The target is N-alpha-acetyltransferase 40 from Pneumocystis, possibly a single domain of it. The site is a mostly helical surface bordered by loops, and the binder is a 114-residue nanobody.

Target sequence: MDLKKDNIAKIANSLCLNDLRNLMPYDKIYNYKNDDIYEVELFDMKNIKEKDIYYCFCLVKENLEEMYKRSSFGWSSRRKLKEMKAKNTKYIIIRKEKKQDIIGFLSYQIVTEVGEHVIYCYEIQVLQAYRGFGVGYNLMKIMEILGLKLGLQKVMLTVFNCNISALRFYEKMG

Starting nanobody: QVQLQESGGGLVQAGGSLRLSCAASGSKSKFIAMGWYRQAPGKQREFVAISFDDSTDYAGSVKGRFTISRDNAKNTVYLQMNSLEPEDTAVYYCNVLTPSGFYWGQGTQVTVSA

Predicted structure:
Amino acid sequence: MDLKKDNIAKIANSLCLNDLRNLMPYDKIYNYKNDDIYEVELFDMKNIKEKDIYYCFCLVKENLEEMYKRSSFGWSSRRKLKEMKAKNTKYIIIRKEKKQDIIGFLSYQIVTEVGEHVIYCYEIQVLQAYRGFGVGYNLMKIMEILGLKLGLQKVMLTVFNCNISALRFYEKMG
Amino acid sequence: QVQLQESGGGLVQAGGSLRLSCAASGSKSKFIAMGWYRQAPGKQREFVAISFDDSTDYAGSVKGRFTISRDNAKNTVYLQMNSLEPEDTAVYYCNVLTPSGFYWGQGTQVTVSA
């Protein structure tokens, strides 16, 4: 994993899903407040089920549509879905244990920005009822650890791609 | 709390049709997405159809045969099932996604005889 510096992002993007999953720091989150266990799973675009992308899109729309409408970008469901299906996108999905119920997700890409190889968070969303239980924190932590294990130089995100609740969560983390 | 009740299941001959309904009651919460799943004996619950935003999508095994629709005034989602096959035999569950989470119905049995 410590090959030639100018190939780091290309190598990271070429890893198969199983190799990426072996880099995951953990696959379960314990919520001590209510004894729930959440399962965490990483997907690439080849292996993610389209229905799960649709649920993730629904979380983005529910949380961010009004903010987009007030911005110069506006909101287009078709455009957002196309963005969310970009070939290099990876998904970290959190579900209730042994359930299909998605409670939060993070999507990222590994890109080269001005000569630096970065892990870029494109979306992070948590279902309203599950905020304040560490779901967003663990999503960000997992992505940061993956970036470190892949030899990437920076973790990046933009304020616009997060809803107001997710933005407040990031500000608390630092 | 959202409560979901499926109806319209039953026994039907192969090649036949059924229309399932799922009425949502209780909370006035916004329904972000509505869907249908099914579980055959001894198998895991599997996706059938979803209605979200202005779009729908389907599992590959039911595309062209099943149609999901909804009536927002009645808080009801439907599954029109045509050209039924014995492999469609299952308990069919509806679900909804709201800001408070996912809610699931109790299920309705669909049995397709050869």

Numbering runs sequentially along each chain and follows no antibody scheme. The target offers a largely nonpolar patch (Tyr54, Tyr55, Phe57, Cys58), with charged residues such as Glu50, Lys61 and Glu62 around it and the loop residues Ile102 and Leu127 nearby. All structures and changes in binding described here are computed, and none has been measured. Each variant is made from the current lead, the best design so far.

The binder's Phe102, in CDR3, rests against the target's Tyr55, Asp101 and Ile102. Is F102Y affinity-enhancing, affinity-reducing or neutral?

Prediction: Affinity-enhancing, and this variant becomes the current lead. Tyr102 keeps those contacts, reaches target Leu127 and hydrogen-bonds to the backbone of target Ile102, while binder Asn95 gains a hydrogen bond to target Tyr55. The hydroxyl probably adds a polar anchor without sacrificing the ring's packing.

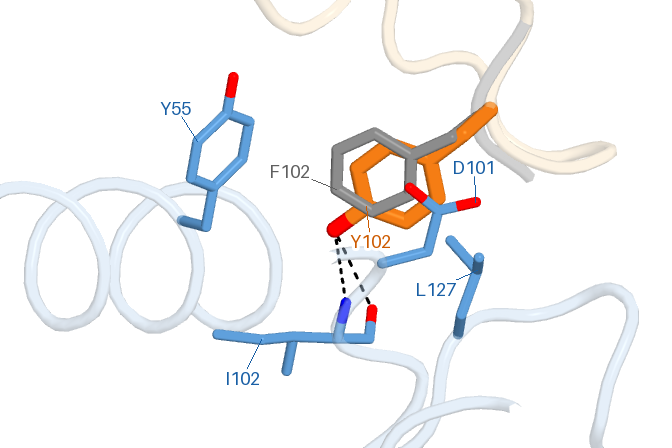
F102Y is shown with the old side chain in gray, the new one in orange, and target Tyr55, Asp101, Ile102 and Leu127 in blue. Only one of the repeated predictions is pictured each time, with dashes for its possible hydrogen bonds; the text counts only contacts that most of the models share.

The binder's Ile32 (CDR1) lies against target Cys58 and Glu62, and its Leu97 (CDR3) against target Leu127. What does I32R+L97G do to the interaction?

Prediction: It loosens it greatly, and no reliable binding pose emerges. Glycine removes a nonpolar side chain and arginine brings bulk and charge, so either could be responsible.

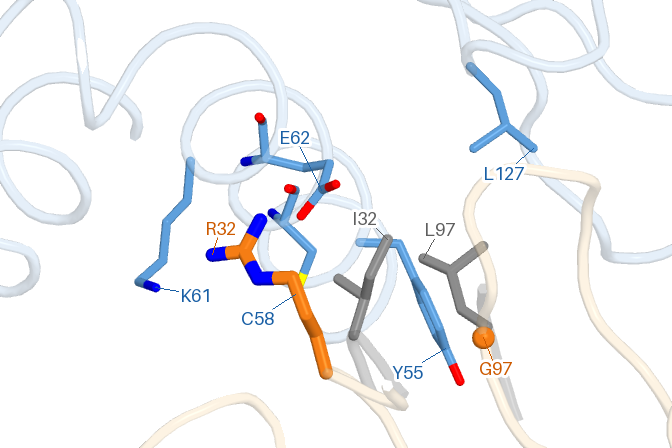
I32R+L97G is laid onto the earlier design's pose beside target Tyr55, Cys58, Lys61, Glu62 and Leu127.

In CDR2, Asp53 forms a salt bridge with target Lys61 and a hydrogen bond with target Ser77. In CDR3, Asn95 hydrogen-bonds to target Tyr55. What happens to binding with D53A+N95T?

Prediction: It gets much weaker, and the nanobody cannot be placed with confidence. Alanine cannot make aspartate's polar bonds, and threonine may not reach the tyrosine, but the two effects cannot be separated.

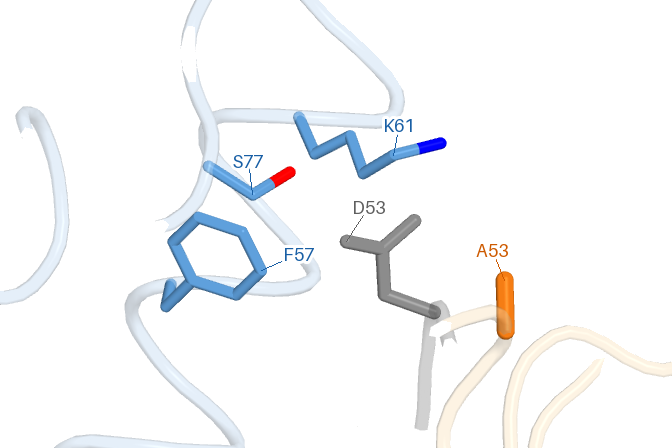
D53A is laid onto the earlier design's pose near target Phe57, Lys61 and Ser77.

Pro99, in CDR3, shares a main-chain hydrogen bond with target Ala129. If P99T is introduced, is binding expected to drop?

Prediction: Yes, steeply, with no dependable pose. Proline restricts the backbone, so replacing it may let the loop stray from its binding shape.

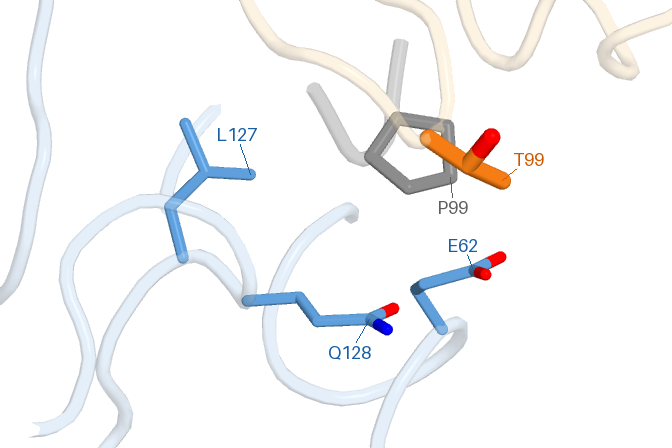
P99T is laid onto the earlier design's pose near target Glu62, Leu127 and Gln128.

In CDR1, Lys30 makes a salt bridge with target Glu62, and Ile32 contacts target Cys58 and Glu62. Would leaving K30G+I32V off a test panel mean missing a better binder?

Prediction: No, binding declines sharply, and the arrangement of the complex is uncertain. The lost charge pair, a more flexible loop or valine's shorter reach could each contribute.

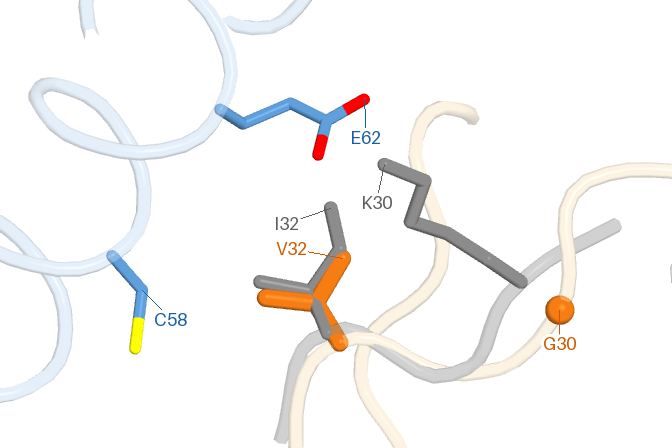
K30G+I32V is laid onto the earlier design's pose beside target Cys58 and Glu62.

The current lead has Pro99, bonded through its backbone to target Ala129. Would P99N tighten or loosen the grip?

Prediction: Loosen it considerably. Asn99 keeps that bond, contacts target Glu62 and Gln128, and hydrogen-bonds to the glutamate, while binder Tyr37 loses its packing against target Gln100. The added contacts do not explain the decline, which may reflect the loss of proline's rigidity.

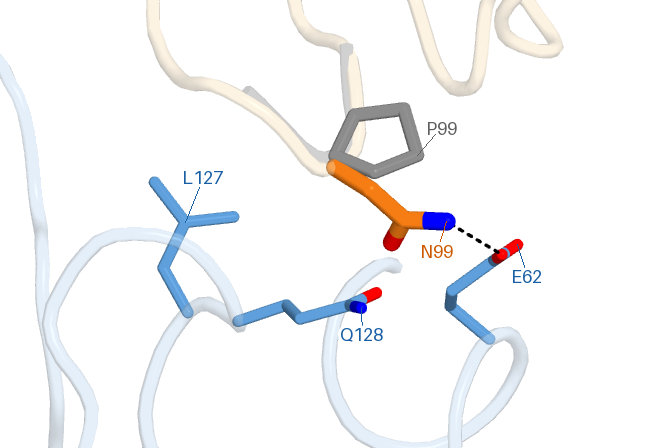
P99N is shown with target Glu62, Leu127 and Gln128.

Ser100, in CDR3, only grazes target Ala129. Does S100I enhance affinity, reduce it or leave it alone?

Prediction: It reduces it greatly. Ile100 merely brushes target Gln128 and Ala129. Binder Asp53 and Pro99 gain contacts with target Phe57 and Glu62, respectively, but hydrogen bonds disappear between binder Pro99 and target Ala129 and between binder Arg45 and target Gln100. The branched side chain may distort the loop while burying little of itself.

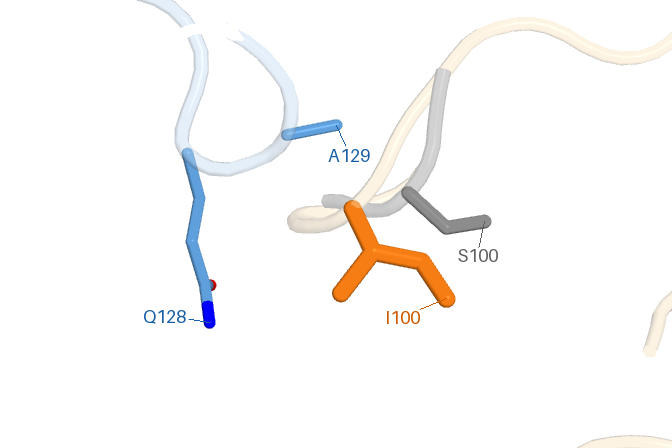
S100I is shown with target Gln128 and Ala129.

In CDR2, Phe52 nestles among target Tyr54, Phe57, Cys58 and Leu81, and its neighbor Asp53 bonds to target Lys61 and Ser77. What does F52Y+D53P do to the interaction?

Prediction: It weakens it severely, leaving no trustworthy pose. A hydroxyl may fit poorly in this nonpolar patch, and proline cannot form the salt bridge, though neither mutation is tested alone.

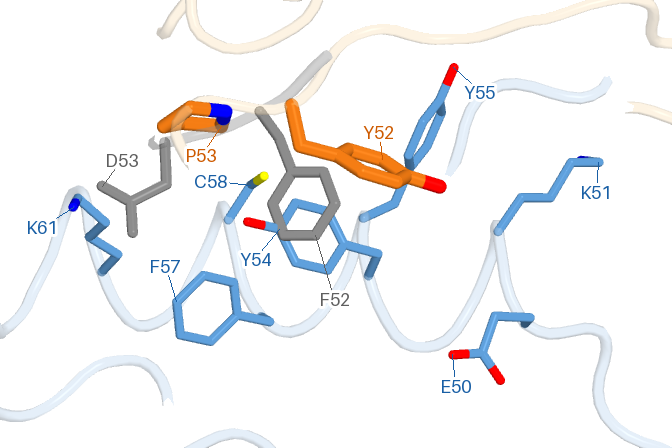
F52Y+D53P is shown with target residues including Tyr54, Phe57, Cys58 and Lys61.

Binder Lys30 pairs with target Glu62, whereas Ser55, in CDR2, makes no lasting contact. What happens to binding with K30R+S55D?

Prediction: It gets far weaker. Arg30 preserves the salt bridge and Asp55 just skims target Leu81, so the contacts offer no clear cause. Placing a charge beside that leucine is one possible cost.

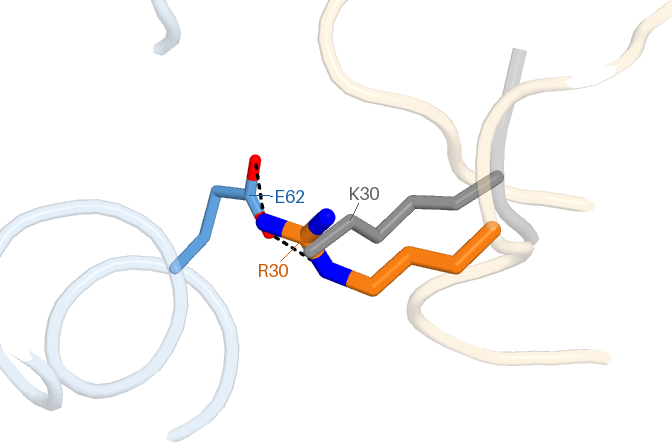
K30R is shown with target Glu62.

Binder Phe52 sits against target Tyr54, Phe57, Cys58 and Leu81, while Thr98, in CDR3, lightly touches target Leu127. With F52V+T98L, is binding expected to drop?

Prediction: Yes, by a wide margin. Val52 keeps only target Phe57 and Cys58, and Leu98 adds no new contact. Binder Asp57 and Pro99 gain packing, but the salt bridge from binder Lys30 is lost, as are hydrogen bonds from binder Asp57 and Trp104. Removing the aromatic ring is a plausible cause, although T98L may share the blame.

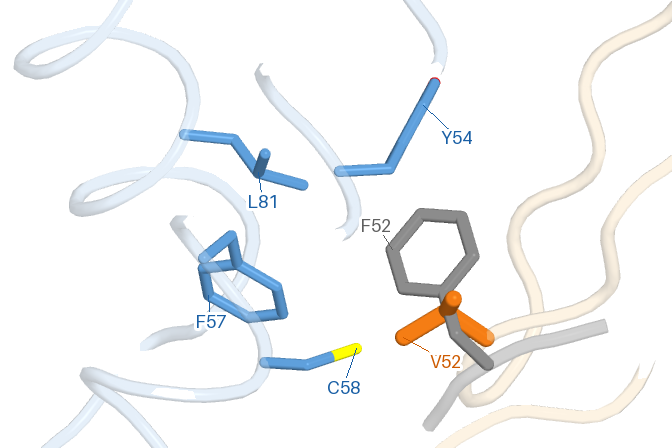
F52V is shown with target Tyr54, Phe57, Cys58 and Leu81.

P99S replaces the binder proline whose backbone bonds to target Ala129. Would skipping this variant mean missing a better binder?

Prediction: No, binding falls markedly. Ser99 retains the bond and adds contacts with target Glu62 and Gln128. Since threonine, asparagine and serine all fare badly, proline's value probably lies in shaping the loop.

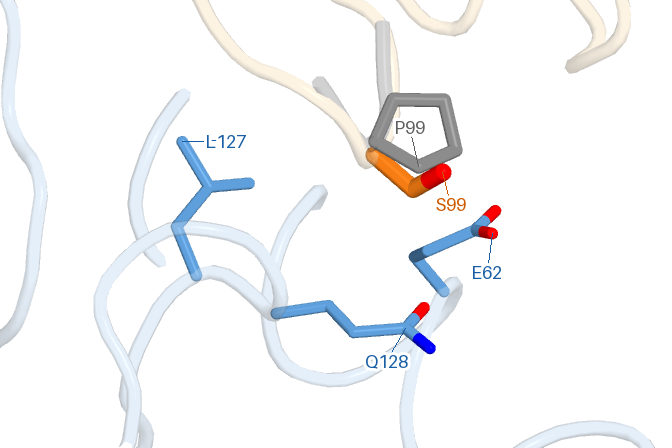
P99S is shown with target Glu62, Leu127 and Gln128.

Asp57, in CDR2, leans on and hydrogen-bonds to target Tyr54, close to the like charge of target Glu50. Would D57N tighten or loosen the grip?

Prediction: Loosen it greatly. Asn57 still touches the tyrosine but hydrogen-bonds to target Glu50 instead. Binder Phe52 trades target Leu81 for Lys61, and binder Asp53 loses its bond to target Ser77. These shifts across CDR2 may outweigh any relief from repulsion.

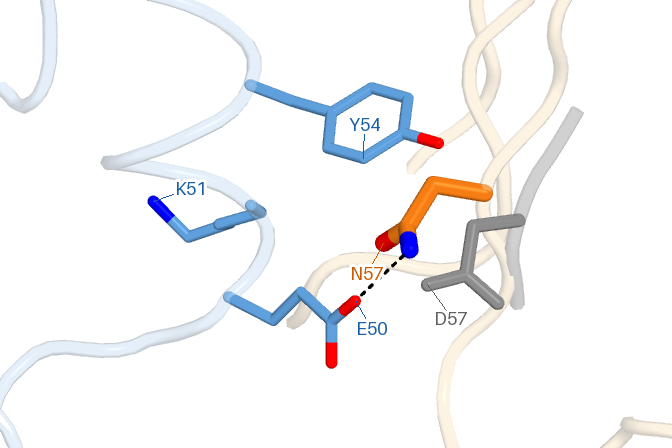
D57N is shown with target Glu50, Lys51 and Tyr54.

Binder Asn95 hydrogen-bonds to target Tyr55, and binder Tyr102 engages target Tyr55, Asp101, Ile102 and Leu127. Is N95V+Y102W affinity-enhancing, affinity-reducing or neutral?

Prediction: Strongly affinity-reducing. The pose shifts, Val95 has no steady partner, and Trp102 meets target Lys51 and Tyr54 instead. Some contacts form elsewhere, but CDR1 residues Lys30 and Ile32 let go of target Glu62, and binder Tyr37 loses its hydrogen bond to target Tyr55. Tryptophan may be too large for the original niche, and valine's side chain cannot hydrogen-bond.

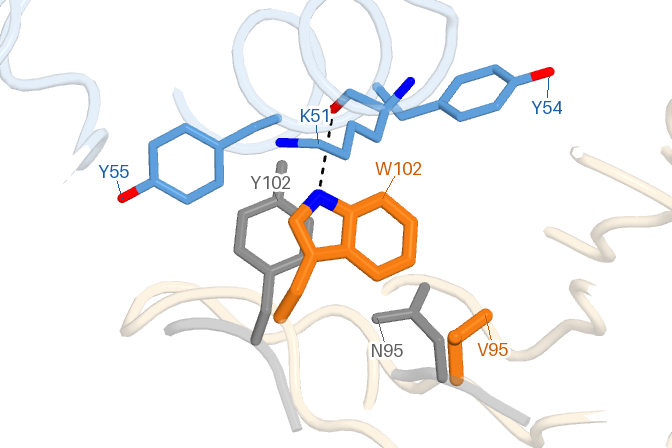
N95V+Y102W is shown near target Lys51, Tyr54 and Tyr55, with the old binder laid onto the new pose.

Binder Ile32 contacts target Cys58 and Glu62. What does I32T alone do to the interaction?

Prediction: It loosens it drastically, and no convincing pose is found. Threonine is smaller and more polar, which suggests that this position needs nonpolar bulk.

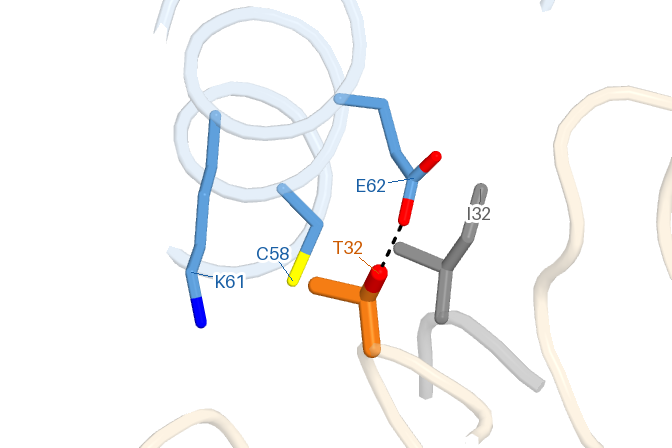
I32T is shown with target Cys58, Lys61 and Glu62.

Binder Ile32 lies on target Cys58 and Glu62, and binder Asp57 bonds to target Tyr54 near Glu50. What happens to binding with I32Y+D57K?

Prediction: It is roughly unchanged, so the current lead stays. Tyr32 touches target Glu62, and Lys57 rests on target Tyr54 with neither the hydrogen bond nor the repulsion. Binder Tyr37 and Trp104 lose their links to target Gln100 and Asp101, respectively. Both mutations may be tolerated, or one may offset the other.

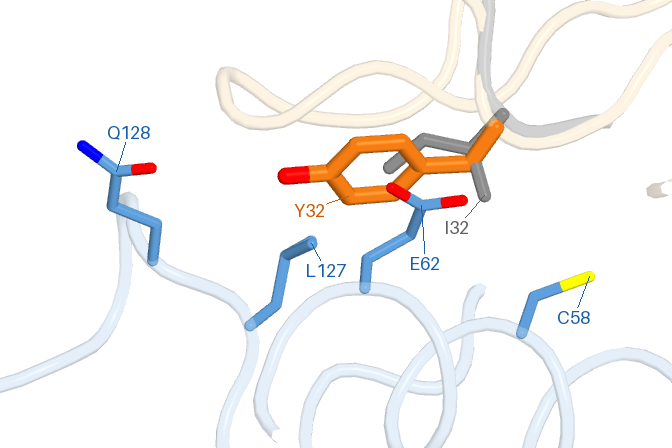
I32Y is shown with target Cys58, Glu62, Leu127 and Gln128.

Ile50, in CDR2, presses against target Tyr54 and Tyr55. If I50S is introduced, is binding expected to drop?

Prediction: Yes, sharply, and the nanobody has no well-defined placement. A small, polar serine probably leaves the aromatic rings poorly covered.

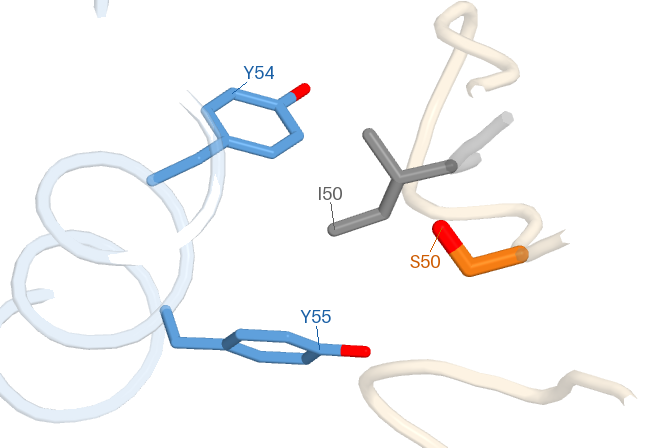
I50S is shown with target Tyr54 and Tyr55.

Binder Tyr102 lies among target Tyr55, Asp101, Ile102 and Leu127, bonding to the isoleucine's backbone. Would omitting Y102G mean missing a better binder?

Prediction: No, binding is far poorer, with no reliable pose. Glycine removes both ring and hydroxyl, probably emptying a space between the target's helix and loops.

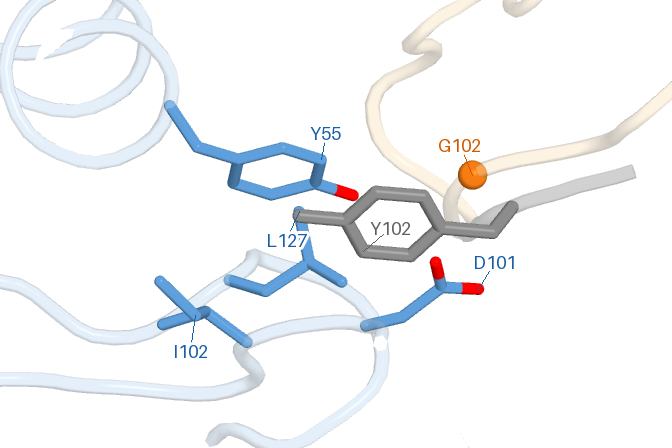
Y102G is shown with target Tyr55, Asp101, Ile102 and Leu127.

Binder Ile32 meets target Cys58 and Glu62, and binder Leu97 meets target Leu127. Would I32L+L97M tighten or loosen the grip?

Prediction: Tighten it, and this variant becomes the current lead. Leu32 keeps target Glu62, while Met97 leaves target Leu127 for Tyr55, Cys58 and Leu59. Binder Asp53 gains contact with target Phe57, and binder Arg45 loses its bond to target Gln100. Flexible methionine may fit the helix more closely, but the gain can only be credited to the pair.

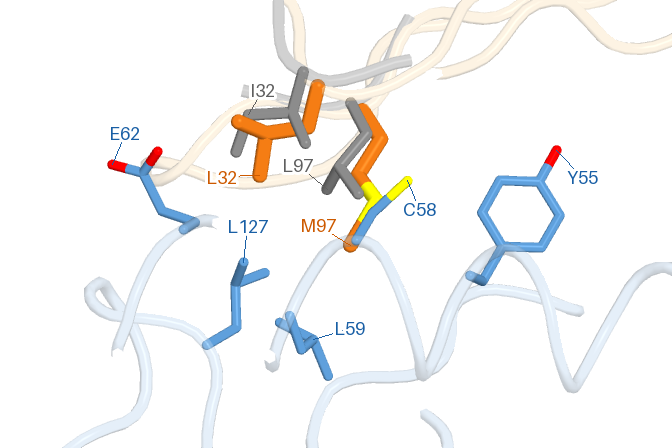
I32L+L97M is shown with target Tyr55, Cys58, Leu59, Glu62 and Leu127.

The best design overall carries I32L+L97M+F102Y. It is predicted to bind far better than the starting nanobody, with a confidently modelled interface.

Final sequence: QVQLQESGGGLVQAGGSLRLSCAASGSKSKFLAMGWYRQAPGKQREFVAISFDDSTDYAGSVKGRFTISRDNAKNTVYLQMNSLEPEDTAVYYCNVMTPSGYYWGQGTQVTVSA

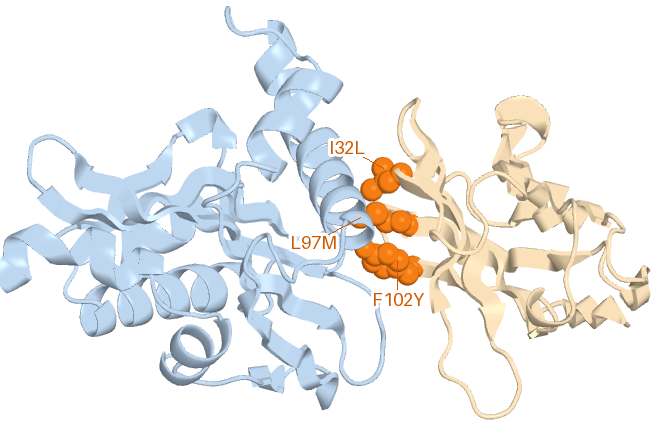
The whole final complex is shown with the target in pale blue, the binder in pale orange and the I32L+L97M+F102Y side chains as orange spheres.

The predictions favor a binder that covers the target's Tyr54, Tyr55, Phe57 and Cys58 with sizeable nonpolar side chains: Ile50, Phe52, and Met97 together with Leu32. At binder position 102 they favor tyrosine, which both packs and hydrogen-bonds to the target's backbone, and at position 99 proline, probably for loop shape. Around this core, the best model keeps salt bridges from binder Lys30 and Asp53 to target Glu62 and Lys61, and hydrogen bonds from binder Tyr37, Asp57 and Trp104 to target Tyr55, Tyr54 and Asp101, respectively.

On the binder, the predictions argue against small side chains at positions 32, 50 and 102, small polar replacements for Pro99, isoleucine at 100 and asparagine at 57. Changes at 30, 52, 53 and 95 also look risky, though they appear only in paired mutations. An extra contact or a relieved repulsion is not enough to improve predicted binding, which seems to depend on preserving the loops' shape and the packing they already make.